# Substitutions in a minibinder against a pentapeptide repeat protein

The target is a pentapeptide repeat-containing protein from Bacillales.

Target sequence: MEDAVFDGANLNEAIFDKSDLRGASFKECTLDNAKIWMCNVSGISFDNLTLKGAKFDYSDLKDASFRNAFLINVSFKSELKKVIFDGATMEKVTYAILKGNKANLDHVKVI

Starting minibinder: DNLNIARAFMLRREDKKGKFAIIVMLLKDGKILVYVKTDKSEALKEVKSEEEVLELAKNNGVELSKDELAKVREAYKKFVEYAQ

In silico complex, binder last:
């Protein structure tokens, strides 16, 4: 069951706390400075989104996708081994942090 | 109809006979919307009391467990507080 209520929404600075977000769609939303805190976002697509200052902390990100996303000053205080970043664009500081947190960054663009 | 969301809480359950999602949303203008979806029903409504949240869930066939109910009530109360 897929829930499209967030599609196209302005989620800038929005806070999601202790939520099970599986099945939700975030197509064409904005998420600048959004905080995803203690949430289950496993399997969710954030593909092609710009995520300036967004935080995905203490959250289940298994199989979540950031394909072709634009990631500036993003926090991922979560396990990243099974998160998909292919095609994502990120700054050097973000790259270093994600690499230090065991993300697979083989196919990313650093700017 | 793009929503301007300040805070959201989502609760879902899935079992063999069906599943539901309930989303409590605080909009940036201070309104609180609740979205409920099941296999057979979908509703989005502005609510003005905790009782209206529970009524919307009930009217759409959602029966919350004791723990689920506590979480929904807490989210609603927090969002009312955040809205001032």
């Amino acid at each position: 069951m897929e829930d499209a209520v967030f599609d196209g929404a302005n989620l800038n600075e929005a806070i999601f706390d202790k939520s099970d977000l599986r099945g939700a769609s975030f197509k064409e939303c904005t998420l600048d400075n959004a905080k995803i805190w203690m949430c289950n976002v496993s399997g969710i697509s954030f593909d092609n989104l710009t995520l300036k200052g967004a935080k995905f902390d203490y959250s289940d990100l298994k199989d979540a996708s950031f394909r072709n996303a634009f990631l500036i000053n993003v926090s991922f205080k979560s396990e990243l081994k099974k998160v998909i970043f292919d095609g994502a664009t990120m700054e050097k500081v973000t790259y270093a942090i994600l690499k230090g947190n065991k993300a697979n960054l083989d196919h990313v663009k650093v700017i | 109809d793009n929503l301007n969301i300040a805070r959201a809480f989502m609760l879902r359950r899935e079992d063999k006979k069906g599943k539901f999602a309930i989303i409590v949303m605080l909009l940036k203008d201070g309104k609180i919307l609740v979205y409920v979806k099941t296999d057979k029903s979908e509703a989005l409504k502005e609510v003005k009391s905790e009782e209206e949240v529970l009524e919307l869930a009930k009217n759409n066939g959602v029966e919350l467990s004791k723990d689920e109910l506590a979480k929904v009530r807490e989210a609603y109360k927090k969002f009312v507080e955040y809205a001032q």

All structures here, and every gain, loss or tie in binding, come from computation rather than measurement.

## Step 1: I5F

With the starting design as template, I5F makes predicted affinity much lower. The binder's loop residue I5 rests against target F6 and L11 and forms a backbone hydrogen bond with target N10. The variant cannot be placed reliably, which suggests that a rigid aromatic ring does not fit this hydrophobic site.

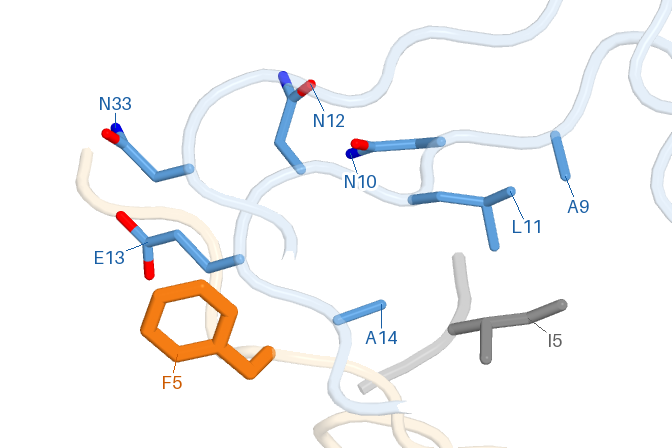
I5F overlaid on the earlier pose near target N10 and L11, with the old side chain gray, the new one orange and target residues blue. The close-ups each come from a single predicted structure, whose polar contacts are dashed; the text goes by what most predictions agree on, which may be fewer bonds.

## Step 2: A6Q

A6Q, in the binder's first strand, is computed to be unfavorable. Glutamine keeps alanine's backbone hydrogen bond to target I15 and adds nothing, while binder K19 loses contact with target M1. The contacts offer no clear cause.

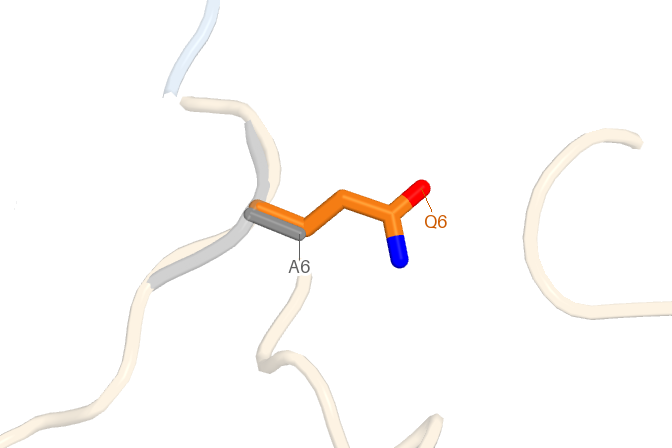
A6Q, with no target residue close enough to be drawn.

## Step 3: M10K

The modelled interaction gets much weaker with M10K. In the first strand, binder M10 lies against target D20, L21 and A24 and hydrogen-bonds through its backbone to S19 and D20. Lysine still touches D20 and L21 and bonds to the backbone of target R22, but gives up the earlier hydrogen bonds and A24. Binder K37 also loses its bond to target E2. Here lysine appears to loosen the strand pairing.

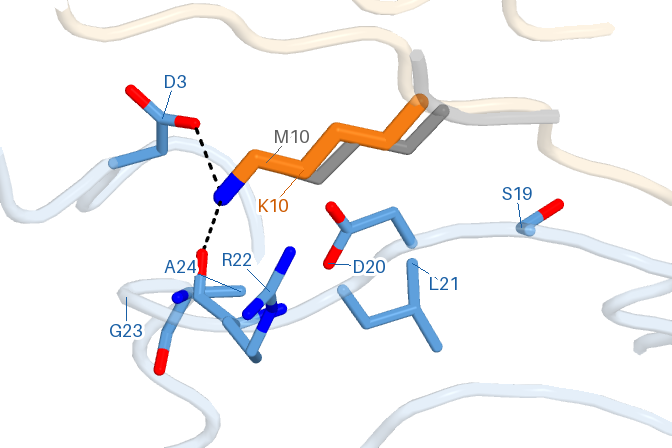
M10K among target D3, S19, D20, L21, R22 and A24.

## Step 4: F9M

The F9M variant is expected to be a weaker binder. F9, in the binder's first strand, only grazes target D17, K18 and S19, and methionine grazes S19 alone. The ring may cover this polar surface better, or help hold the strand in shape.

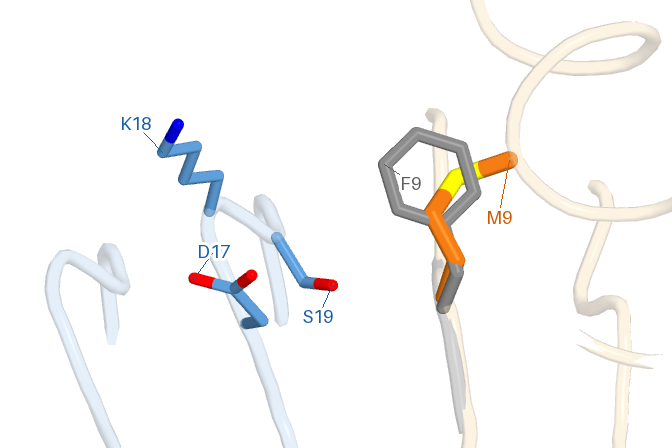
F9M beside target D17, K18 and S19.

## Step 5: R7M and F9Y

Together, R7M and F9Y raise predicted affinity. Binder M7 lies against target I15 as arginine did, but brings no charge to that hydrophobic neighbor. Binder Y9 settles against target K18, and binder K78, in the second helix, gains a salt bridge to target D17. Tyrosine's hydroxyl plausibly suits these polar surroundings, but neither substitution can be credited alone. Both enter the template.

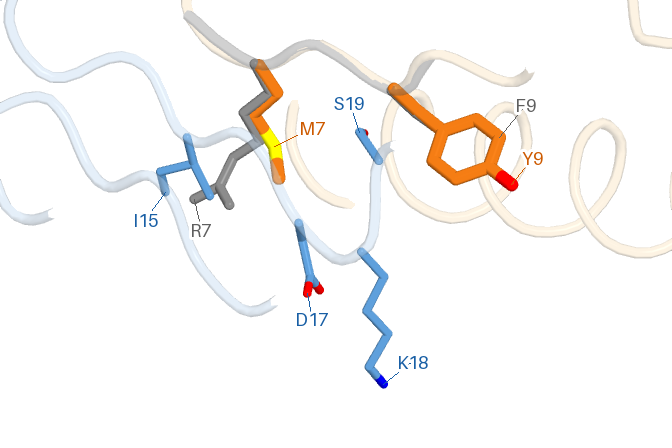
R7M and F9Y with target I15, D17, K18 and S19.

## Step 6: L3M

L3M leaves predicted affinity essentially unchanged. This binder loop position keeps its backbone hydrogen bond to target N10, and methionine also reaches target V5. Meanwhile binder M10 loses touch with target A24, so the new contact may be offset. The template keeps L3.

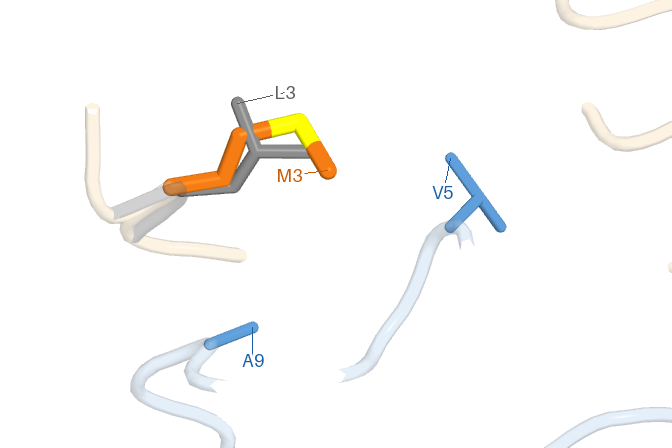
L3M near target V5 and A9.

## Step 7: Y35F

Removing a hydroxyl from the binder's third strand with Y35F is computed to be neutral. Either ring rests against target D3 and V5, suggesting that the hydroxyl contributes little. Binder M10 again loses target A24, and the template keeps Y35.

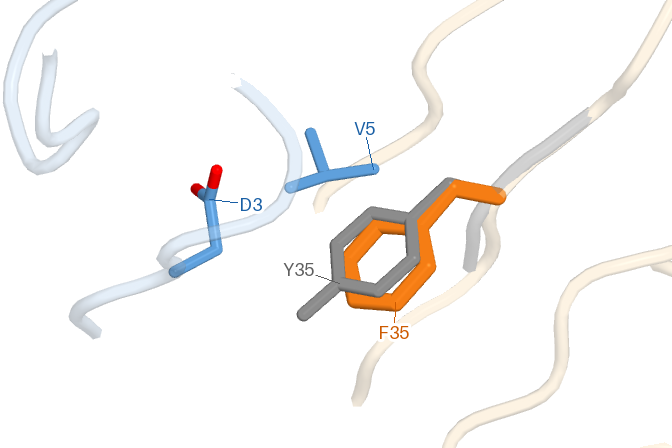
Y35F against target D3 and V5.

## Step 8: L3R and K28Q

The loop substitutions L3R and K28Q are predicted to destabilize the complex. Binder R3 keeps the backbone bond to target N10 and adds a hydrogen bond to the backbone of V5. The shorter Q28, however, loses lysine's bond to the backbone of target N12, and binder M10 loses target A24. The missing N12 bond may matter, but the two substitutions cannot be separated.

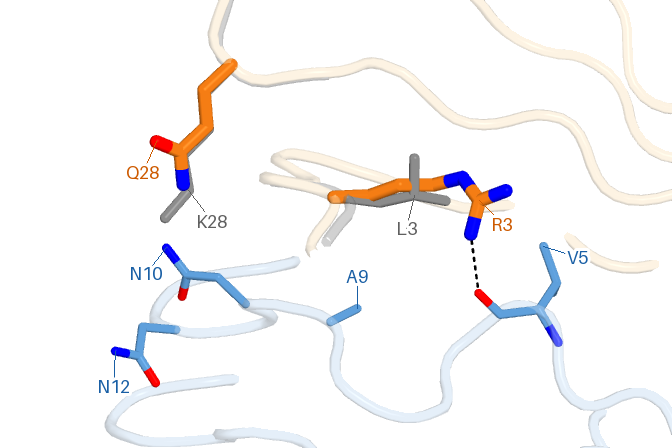
L3R and K28Q with target V5, A9, N10 and N12.

## Step 9: I23V

The modelled interaction gets stronger with I23V, in the binder's second strand. Valine, one carbon smaller, preserves the hydrophobic contact with target F6, and binder M10 now also touches target D3. The smaller side chain may let the surfaces settle together more closely. V23 joins the template.

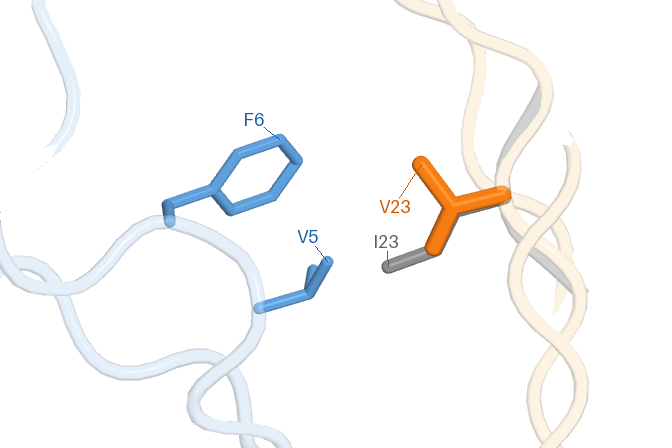
I23V beside target V5 and F6.

## Step 10: M10K

On the present template, M10K is predicted to stabilize the complex. Where methionine merely touched target D3, binder K10 forms a salt bridge. It loses target A24, but keeps the hydrogen bonds to S19 and D20, still lies along D20 and L21, and bonds to the backbone of R22. Binder R12 gains a salt bridge to target D20, and binder E14 a hydrogen bond to the backbone of target M1.

The same substitution was computed to be strongly unfavorable in step 3. The intervening changes, perhaps especially I23V, seem to let lysine reach D3 without disturbing the strand pairing. K10 is carried forward.

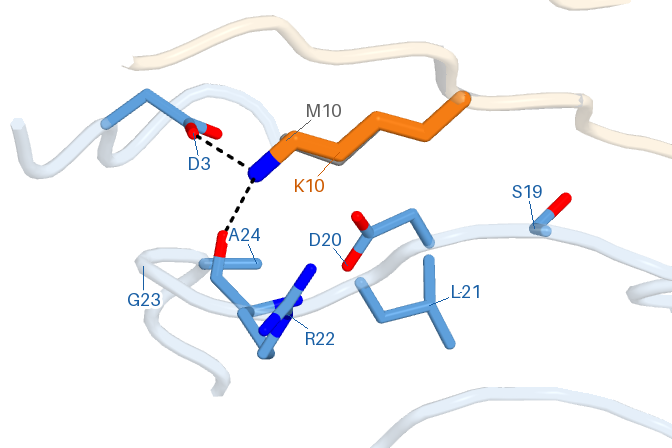
M10K with target D3, S19, D20, L21 and R22.

## Step 11: K66E

Reversing a charge in the binder's second helix with K66E has no clear effect on predicted affinity. Neither side chain makes lasting contact with the target. Binder N2 loses touch with target G8, at no apparent cost, and K66 stays.

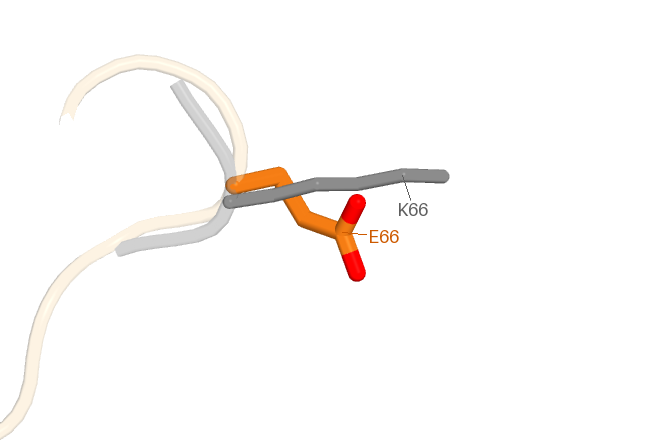
K66E, with no target residue within drawing range.

## Step 12: K16E

The K16E variant is expected to bind about as well as the template. This binder loop position has no persistent target contact with either charge, which probably explains the tolerance. K16 is retained.

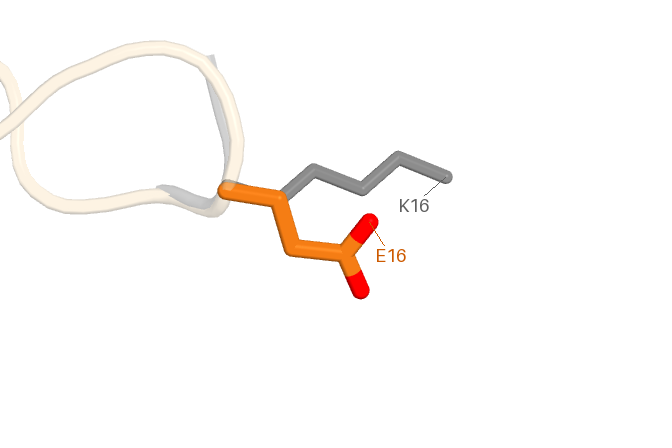
K16E, with no target residue near enough to show.

## Step 13: N4S

With N4S, the modelled interaction holds steady. In this binder loop, serine hydrogen-bonds to target N10 just as asparagine does, so either small polar side chain seems adequate. Binder K28 also gains a bond to target N10, without evident benefit. The template keeps N4.

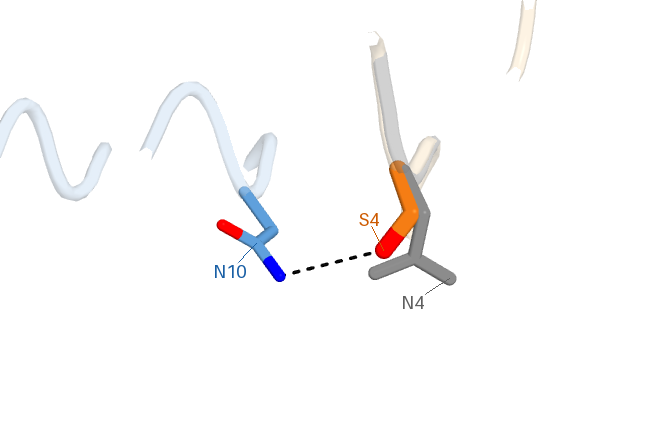
N4S beside target N10.

## Step 14: A21P

A21P is computed to be strongly unfavorable. A21, in the binder's second strand, only brushes target M1 and D3, and proline makes no lasting contact. The binder shifts on the target: its Y35 and K37 lose target D3, and its E14 loses the bond to target M1. Proline lacks a backbone NH and restricts backbone angles, so it probably distorts the sheet supporting these residues.

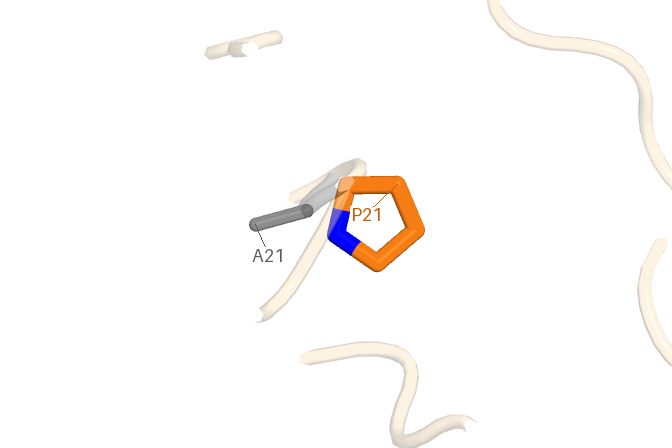
A21P, with the old binder overlaid on the new pose and no target residue close enough to draw.

## Step 15: F20W and T38S

Predicted affinity is about the same after F20W and T38S. Binder positions 20, in the second strand, and 38, in a loop, only skim target M1 before and after. Binder K19 gains contact with that methionine, while the binder's N2, R12 and E14 lose, respectively, the contact with target G8, the salt bridge to D20 and the bond to M1. Those interactions may be individually modest. Neither substitution is kept.

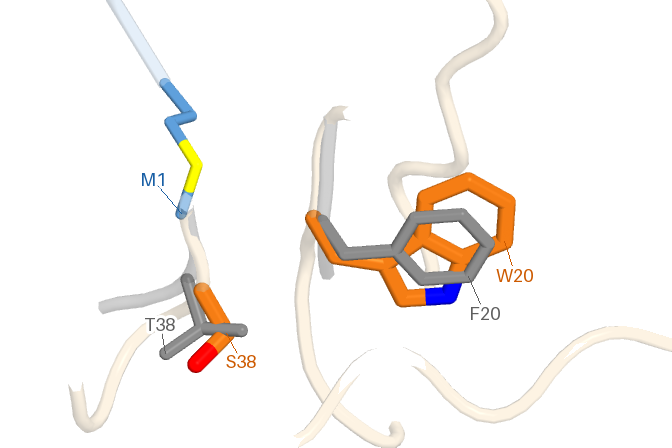
F20W and T38S near target M1.

## Step 16: A8Y

The A8Y variant is expected to be a far weaker binder. In the binder's first strand, A8 tucks its methyl group against target F6 and F16 while its backbone bonds to target I15. With tyrosine, no dependable binding arrangement emerges. There is probably no room for another ring where the backbones approach so closely.

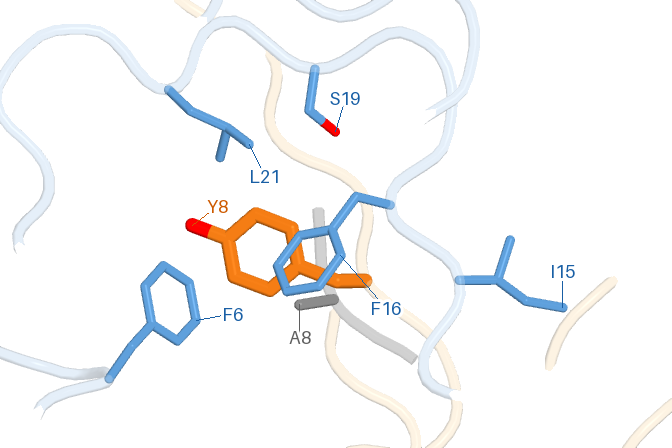
A8Y among target F6, I15, F16, S19 and L21.

## Step 17: L3W and K10M

Combining L3W with K10M makes the modelled interaction much weaker. Binder W3 keeps the backbone bond to target N10 and touches V5, as methionine did in step 6. Binder M10 retains the hydrogen bonds to target S19 and D20 but forfeits the D3 salt bridge and the R22 bond. Binder R12 loses its salt bridge to target D20, and binder K37 its contact with target D3. Losing lysine is a likely cause, given step 10, although tryptophan may contribute.

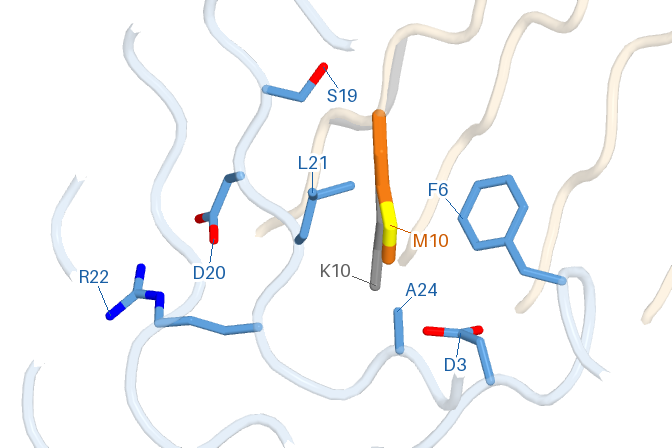
K10M with target D3, S19, D20, L21 and R22.

## Step 18: M7L

M7L sharply lowers predicted affinity. Binder M7 lies against target I15, whereas the leucine variant yields no trustworthy model of the complex. Since arginine also makes that contact, the site may need a long, flexible chain without leucine's branch, though this remains conjecture.

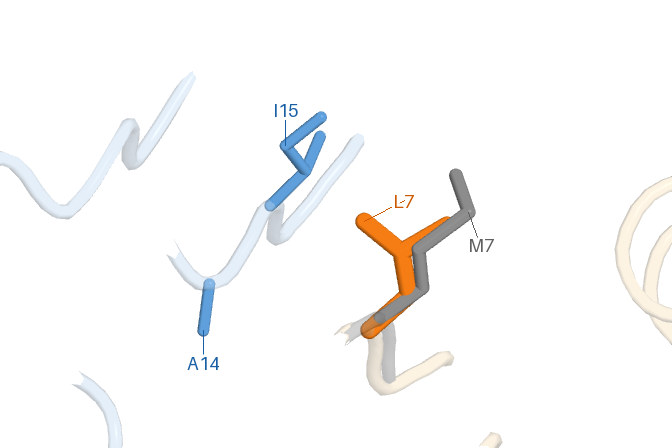
M7L overlaid on the earlier pose beside target A14 and I15.

## The final design

The best design is the template from step 10, carrying R7M, F9Y, M10K and I23V. Its predicted affinity is much higher than that of the starting design, and its interface is modelled with confidence.

Final sequence: DNLNIAMAYKLRREDKKGKFAIVVMLLKDGKILVYVKTDKSEALKEVKSEEEVLELAKNNGVELSKDELAKVREAYKKFVEYAQ

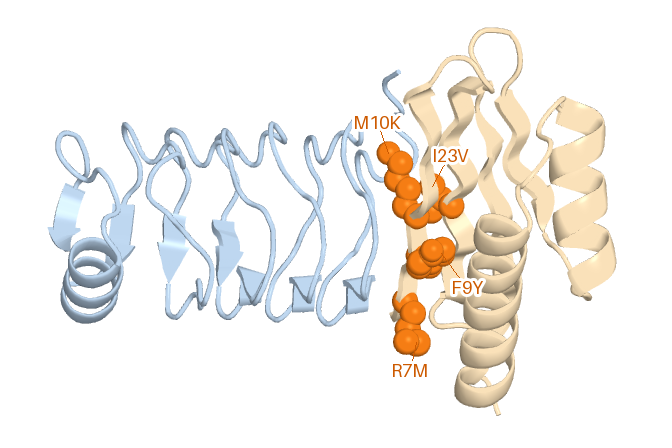
The final complex, with the target pale blue, the binder pale orange and side chains that differ from the start as orange spheres.

## What the target asks of a binder

The predictions favor a binder whose first strand and preceding loop hydrogen-bond along the target backbone at N10, I15 and D20. Around target F6, they favor compact hydrophobic side chains: isoleucine at binder position 5, alanine at 8 and valine at 23. Methionine at 7, against target I15, and tyrosine at 9, against target K18, are favored as a pair.

Positive binder residues complement the target's aspartates, with K10 meeting D3, R12 meeting D20 and K78 meeting D17. Lysine at 10 is favored only in the later setting, where it reaches D3 and keeps its backbone bonds. Binder position 4 accepts asparagine or serine, position 35 either tyrosine or phenylalanine, and positions 16 and 66 either charge.

The predictions argue against aromatic bulk at binder positions 5 and 8, leucine at 7 and proline at 21, and less strongly against glutamine at 6, methionine at 9 and the pairing of arginine at 3 with glutamine at 28.